User: The target is the molybdopterin synthase sulfur carrier subunit from Actinomycetes.

Target sequence: MSGGVTVRVPRALASIVGGERSVHVPLDTASTVSHVLDVLAGEFPVLGRRIRDETGALRRYVNVYVDGEDVRLLGGVGTAVAPGQELQILQSVAGG

Starting antibody Fv, with heavy (HC) and light (LC) chains each numbered sequentially: VH: QVQLVQSGAEVKKPGSSVKVSCKASGYNFKYMVLEWVRQAPGQGLEWMGIIFPIMDIIDYNQRFKGRVTITADESTSTAYMELSSLRSEDTAVYYCARYPTGTNIFMDLWGQGTLVTVSS VL: DIVMTQTPLSLSVTPGQPASISCRSSQSLVDDKGNTYLHWYLQKPGQSPQLLIYELSNRASGVPDRFSGSGSGTDFTLKISRVEAEDVGVYYCMQYKRMPPTFGQGTKLEIK

Modelled complex:
């Protein structure tokens, strides 16, 4: 009974999510990266603005991983995520 | 190769300010995460703050929030830490260090340190 | 802030003998997935700190295998299986689970 997703944030973003390197997002059943990010943005609006643009797409310098898999190589923010998984938000390497 | 080269030692009077520079080379500065740490003589390490230019993030240890200003100049690939209203207990070696983007390594490269001495 | 407490603060070791340094945190450094947010740094005399062990037990590049890190929850240990002259300096544990990152007071290692 995991009840959600652990979201790891980089050190640079920890202060805007309450000072912790990881945040728990409740989730009863499988959903999407977009949904998890919506929950985070609802609780931490500054984080929301820093990781996605106005269209809801990830900013180019932001990478998101589900259990170590880069979502840009999958379904983007539509990538499936289930309770017990880990979502990791990282800044991308320079230019690319 | 990546290097962090800091400005030279300074002697300051109480009540004044100091601005320490940290020039980064061999790396795209815009994507660099830089942190500042100080070490008073005979004492341990104390984290001061962080700057991440591409995400427009600057944050400070609450202990220093009113006295520390961290800035960056992308055109010269240089970060700055300014500490105001200096007191004798601010005598320390000030380090910049990097947190590489897109890697698992945390704060793995340090500048050589800048000794700031505050005395009357 | 998470308080990091190191013991001992100083130790003197005969070359070739083992050394052990303890670090205790005031809060757990482990998240729900088992990630441990602890580093060890070594500051050799006259030098900047250098990363020794990251994420509890991983040796940084170029660090000899005589160095090992271990621990759980709030109690952590750095071990040096066979101390050499180049190991002198001050060892710091550091947590980065919760902002601000905080360091232990340091453990000075000397050669007898």
């Amino acid at each position: 009974m995991s009840g959600g997703v652990t979201v790891r944030v980089p050190r640079a973003l920890a202060s805007i999510v309450g000072g912790e390197r990881s945040v728990h997002v409740p989730l009863d059943t499988a959903s999407t990266v977009s949904h998890v990010l919506d929950v985070l943005a609802g609780e931490f609006p500054v984080l929301g603005r820093r990781i996605r643009d106005e269209t809801g797409a990830l900013r180019r310098y932001v990478n998101v991983y589900v259990d170590g898999e880069d979502v840009r190589l999958l379904g983007g923010v539509g990538t499936a995520v289930a309770p017990g998984q880990e979502l990791q938000i990282l800044q991308s390497v320079a230019g690319g | 190769q990546v290097q962090l080269v800091q400005s030279g030692a300074e002697v300051k009077k109480p009540g004044s300010s100091v601005k320490v520079s940290c020039k980064a080379s061999g790396y795209n500065f815009k994507y660099m995460v830089l942190e500042w740490v100080r070490q008073a003589p005979g004492q341990g390490l104390e984290w001061m703050g962080i700057i991440f230019p591409i995400m427009d993030i600057i944050d400070y240890n609450q202990r220093f929030k009113g006295r520390v200003t961290i800035t960056a100049d992308e055109s010269t690939s240089t970060a700055y830490m300014e500490l105001s209203s200096l007191r004798s207990e601010d005598t320390a070696v000030y380090y910049c260090a990097r947190y590489p983007t897109g890697t698992n390594i945390f704060m793995d490269l340090w500048g050589q340190g800048t000794l700031v001495t505050v005395s009357s | 802030d998470i308080v990091m407490t190191q013991t001992p603060l100083s130790l003197s070791v005969t070359p070739g003998q083992p050394a052990s340094i303890s670090c205790r945190s005031s809060q757990s450094l482990v998240d729900d997935k088992g990630n441990t947010y602890l580093h060890w740094y070594l500051q050799k005399p006259g030098q900047s700190p250098q990363l020794l062990i990251y994420e509890l037990s991983n040796r940084a590049s170029g660090v000899p295998d005589r160095f090992s890190g271990s621990g759980s929850g709030t109690d952590f240990t750095l071990k040096i299986s066979r101390v050499e002259a180049e190991d002198v300096g001050v060892y710091y544990c550091m947590q980065y689970k919760r902002m601000p990152p905080t360091f232990g007071q340091g453990t000075k290692l000397e050669i007898k």

Model: All structures and binding outcomes here come from computation, not measurement.

User: Does the LC N35R design bind more tightly or more loosely than the starting template?

Model: More loosely, by prediction. LC Asn35, in CDR-L1, lies against target Arg8 and hydrogen-bonds to target Glu86. The mutant cannot be placed reliably, but a long, positive side chain may be unwelcome beside Arg8.

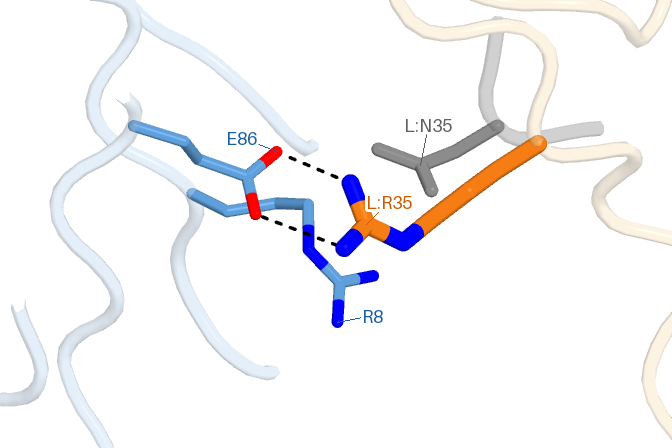
LC N35R with target Arg8 and Glu86, showing the old side chain in gray, the new in orange and target residues in blue. The close-ups each come from a single predicted structure, whose polar contacts are dashed; the description keeps to bonds found in a majority of the models.

User: In which direction does LC Y37V push binding?

Model: Downward, in the model. LC Tyr37, in CDR-L1, hydrogen-bonds to target Arg8 and rests against it and target Arg21. The mutant's binding geometry is uncertain, though valine presumably lacks the reach and hydroxyl those contacts need.

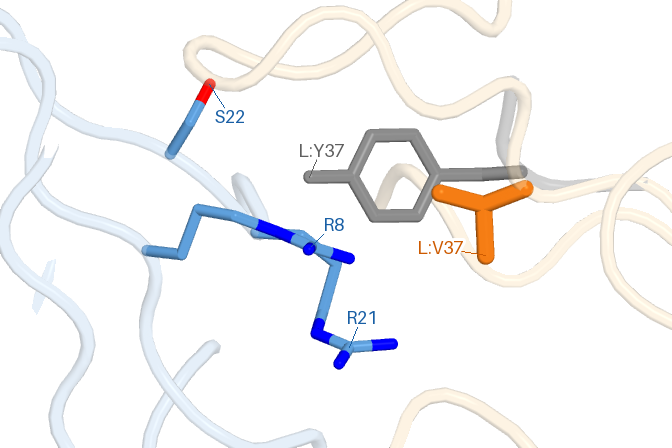
LC Y37V, laid onto the template's pose, with target Arg8, Arg21 and Ser22.

User: Should I expect HC F106D to boost binding?

Model: Yes, a large boost is predicted, and this design becomes the template. HC Phe106, in CDR-H3, only grazes target Arg11 and Arg21, whereas aspartate forms a salt bridge with Arg11. That charge pairing probably drives the gain. Nearby, HC Tyr99 gains a hydrogen bond to the Arg11 backbone, and packing on that arginine shifts from HC Glu35 and Ile50 to LC Met99.

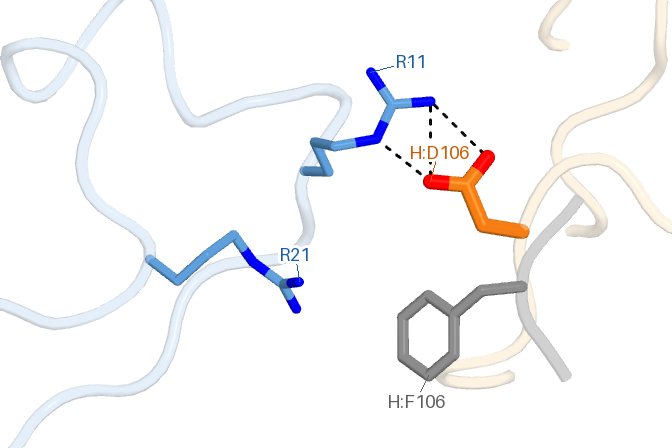
HC F106D with target Arg11 and Arg21.

User: What does HC Y99V do to binding?

Model: It strengthens predicted binding and joins the template. HC Tyr99, in CDR-H3, contacts target Pro10 and Arg11, while valine gives up the bond to the Arg11 backbone and scarcely reaches the target. However, HC Asp106 now packs against target Arg11, HC Thr101 against target Val93, and LC Asp31 against target Ser22. The smaller residue may let its neighbors settle closer.

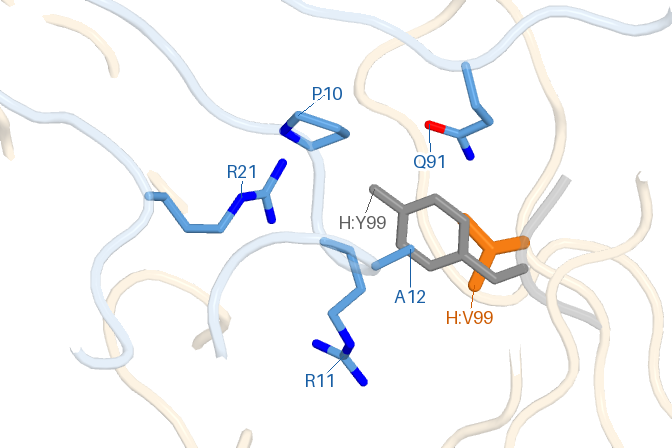
HC Y99V with target Pro10, Arg11, Ala12, Arg21 and Gln91.

User: Is binding tighter or looser with LC P101L?

Model: Looser, the prediction says, so proline stays. Either residue at this CDR-L3 position touches target Arg11. LC Tyr96 gains contact with that arginine and LC Asp31 loses contact with target Ser22, which does not clearly explain the decline.

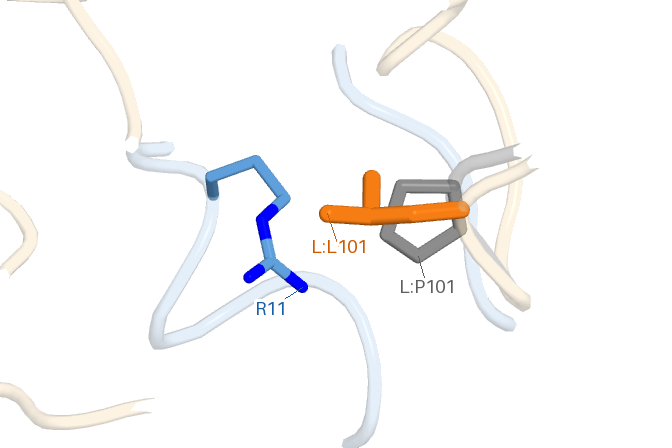
LC P101L with target Arg11.

User: Which way does LC N35H move binding?

Model: Nowhere; computed binding stays put, as does the template. Histidine keeps asparagine's packing against target Arg8 and its hydrogen bond to target Glu86. Added packing on Glu86 may offset the hydrogen bonds lost to Arg8 and between the backbones of LC Lys97 and target Arg21.

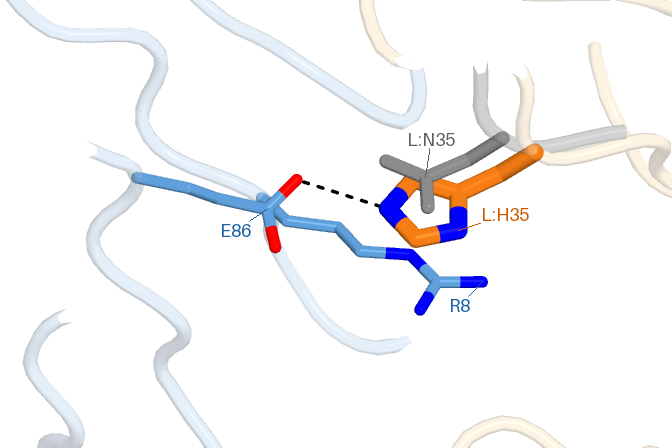
LC N35H with target Arg8 and Glu86.

User: Should I expect a boost from LC D31P?

Model: No, expect a steep decline, so the template stands. LC Asp31, in CDR-L1, leans on target Ser22, while proline makes no lasting contact. LC Asn35 also loses its packing on target Arg8 and its bond to target Glu86, and HC Asn104 loses its hydrogen bond to target Gln88. Proline's rigid backbone may distort the loop.

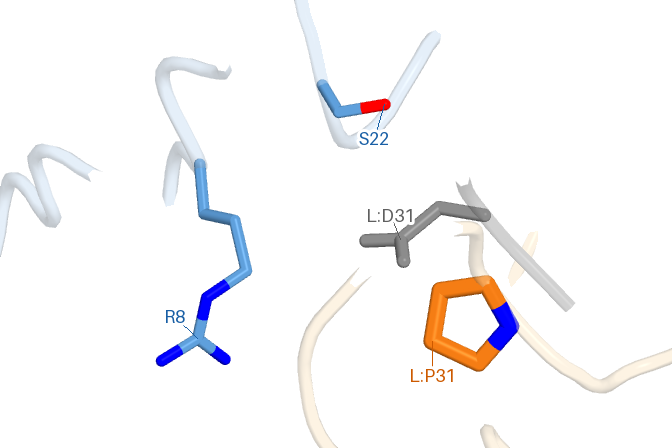
LC D31P with target Arg8 and Ser22.

User: What effect does HC Y31K have?

Model: It weakens modelled binding and is dropped. HC Tyr31, in CDR-H1, packs against target Tyr61 and Ala94. Lysine instead touches target Val93 and hydrogen-bonds to its backbone, apparently a poor exchange for the ring's broad surface.

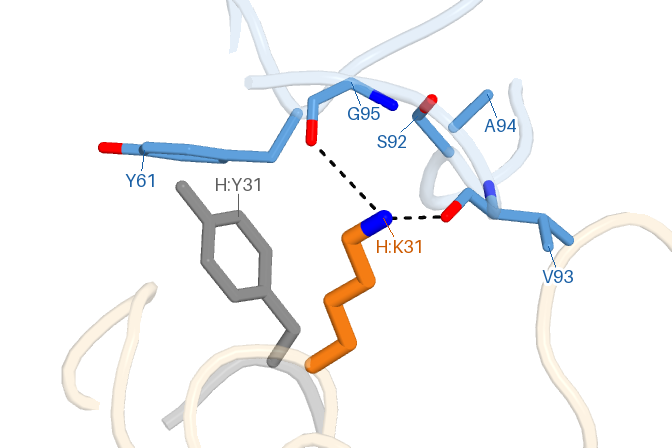
HC Y31K with target Tyr61, Val93 and Ala94.

User: Does the HC F52S design bind more tightly or more loosely than the template?

Model: More tightly, as predicted, making it the new template. HC Phe52, in CDR-H2, sits against target Ala12 and Gln91, which serine only brushes. Yet the backbones of HC Tyr31 and Asp56 gain hydrogen bonds to target Gln91 and Arg50, respectively, and HC Met55 shifts its packing from Arg50 to Gln91. Removing the ring may allow a closer fit, although HC Thr101 loses touch with target Val93.

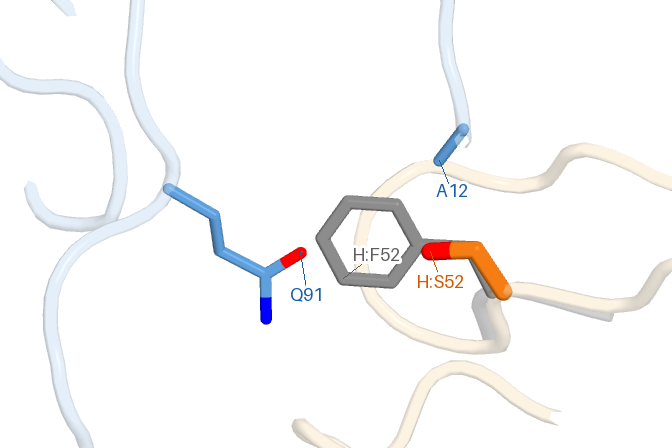
HC F52S with target Ala12 and Gln91.

User: In which direction does HC T101F push binding?

Model: Neither way, by prediction, so threonine remains. HC Thr101, in CDR-H3, contacts target Gln91. Phenylalanine does too and also reaches target Val93, but the extra nonpolar contact seems to add little.

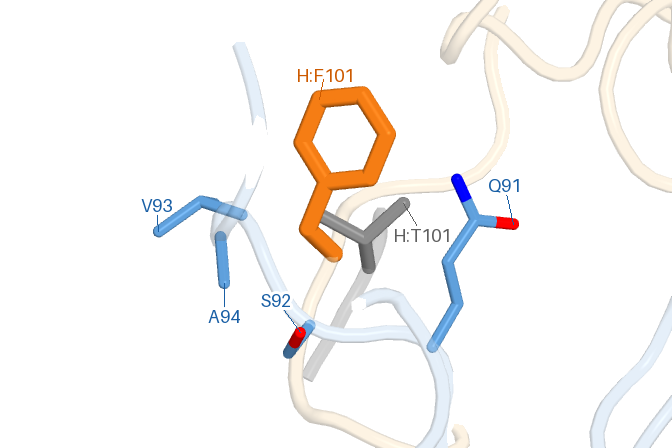
HC T101F with target Gln91, Ser92, Val93 and Ala94.

User: Is HC M55Q likely to boost binding?

Model: No, expect no change, and the template keeps methionine. At this CDR-H2 position, glutamine preserves the packing against target Leu13 and Tyr61 and the backbone hydrogen bond to target Arg50. Its similar length may suffice, even though it misses target Gln91 and HC Ile57 loses contact with Leu13.

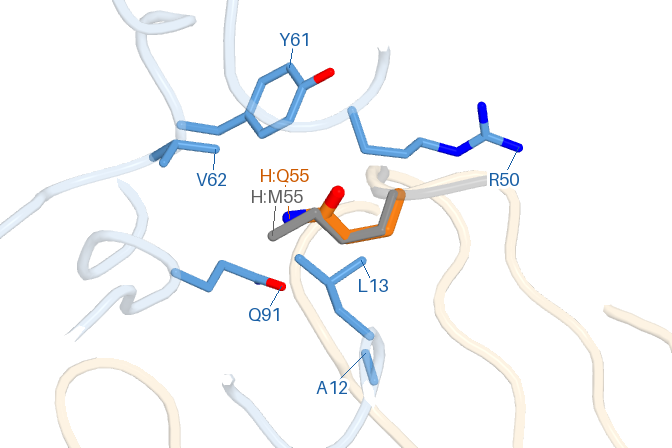
HC M55Q with target Leu13, Arg50, Tyr61 and Gln91.

User: What does HC T101Q do to binding?

Model: Nothing notable; predicted binding holds steady and the mutation is left out. Glutamine lies against target Gln91 as threonine does, and HC Ile54 gains contact there too. Together with the phenylalanine result, this suggests a tolerant position.

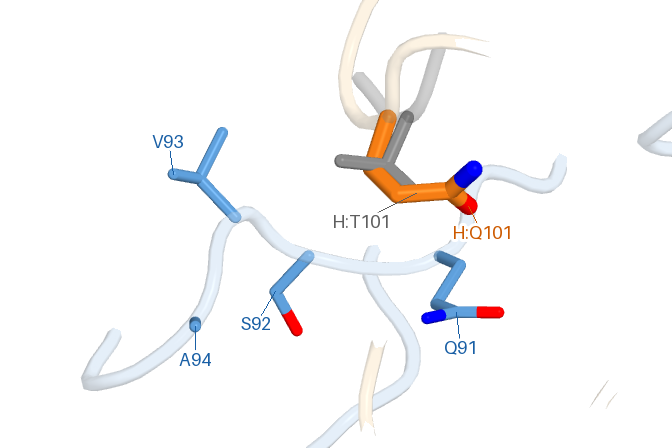
HC T101Q with target Gln91, Ser92, Val93 and Ala94.

User: Does LC D32I tighten or loosen binding?

Model: Neither; it is computed to bind about as well, leaving the template unchanged. LC Asp32, in CDR-L1, hydrogen-bonds to target His24. Isoleucine packs against that ring instead, seemingly an even trade.

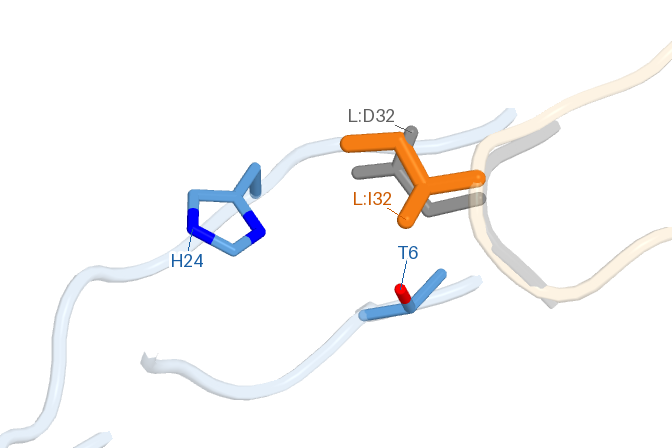
LC D32I with target Thr6 and His24.

User: Which way does LC Y96D push binding?

Model: Upward, in the prediction, and it enters the template. LC Tyr96, in CDR-L3, rests against target Arg21, whereas aspartate contacts and forms salt bridges with target Arg11 and Arg21. Matching this positive patch probably outweighs the contacts that HC Asn104 loses with target Arg8 and Arg21. HC Ser52 also gains a hydrogen bond to target Gln91.

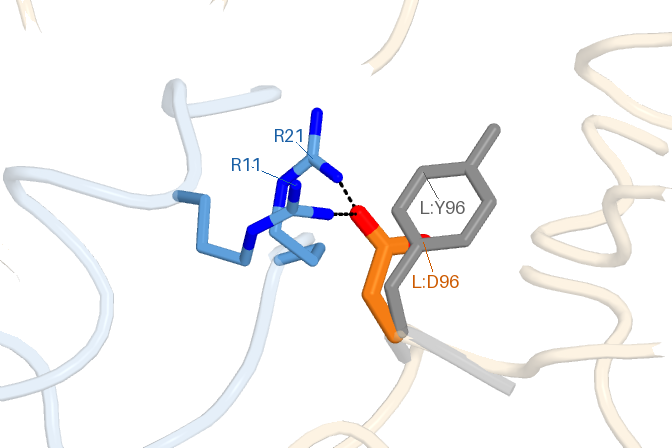
LC Y96D with target Arg11 and Arg21.

User: Should I expect LC D31N to boost binding?

Model: No, expect about the same binding, so aspartate stays. Both residues touch and hydrogen-bond to target Ser22. Asparagine removes a negative charge near target Glu86, so that repulsion may be minor, although LC Tyr37 also swaps packing on target Arg8 for a hydrogen bond to Ser22.

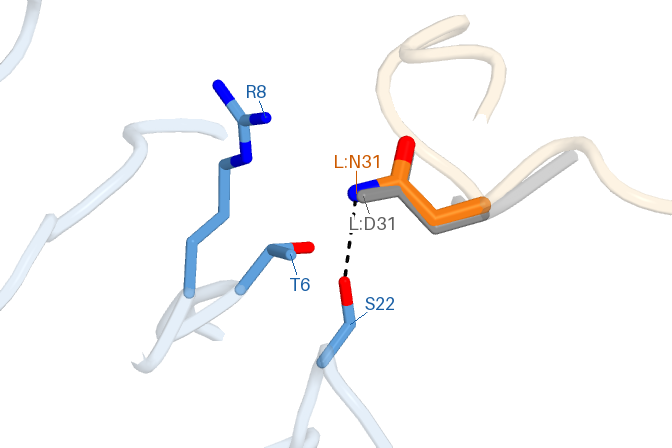
LC D31N with target Thr6, Arg8 and Ser22.

User: Which design is best overall?

Model: The one carrying HC F52S/Y99V/F106D and LC Y96D, which has a confidently modelled interface and is predicted to bind far better than the start.

Its sequence: VH: QVQLVQSGAEVKKPGSSVKVSCKASGYNFKYMVLEWVRQAPGQGLEWMGIISPIMDIIDYNQRFKGRVTITADESTSTAYMELSSLRSEDTAVYYCARVPTGTNIDMDLWGQGTLVTVSS VL: DIVMTQTPLSLSVTPGQPASISCRSSQSLVDDKGNTYLHWYLQKPGQSPQLLIYELSNRASGVPDRFSGSGSGTDFTLKISRVEAEDVGVYYCMQDKRMPPTFGQGTKLEIK

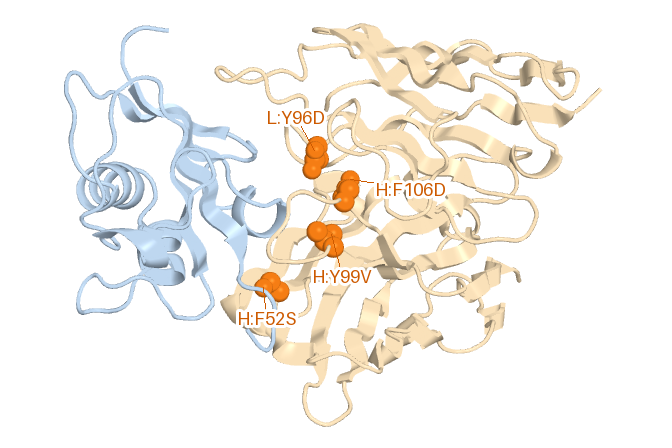
The whole complex, with the target pale blue, the binder pale orange, and the side chains of HC F52S/Y99V/F106D and LC Y96D as orange spheres.

User: What does this target want from a binder?

Model: The predictions favor acidic side chains facing its arginines. HC Asp106, HC Glu35 and LC Asp96 pair with target Arg11, and LC Asp96 also with target Arg21. LC Glu55 meets target Arg8, and HC Asp56 meets target Arg50. The charges are reversed at target Glu20, which pairs with LC Lys97 and Arg98.

They favor tyrosine at HC 31, against target Tyr61, and at LC 37, against target Arg8 and Arg21, but small side chains at HC 52 and 99. Backbone hydrogen bonds tie HC Gly102, LC Lys97 and LC Met99 to target Gln91, Arg21 and Gly19, respectively. LC 31 and 35 suit modestly sized hydrogen-bonding residues, while HC 55, HC 101 and LC 32 accept the mutations tried without benefit.

The predictions argue against proline at LC 31, arginine at LC 35, valine at LC 37, leucine for LC Pro101 and lysine at HC 31. They also caution against judging a side chain by its own contacts alone, since a smaller one can do better when its neighbors gain.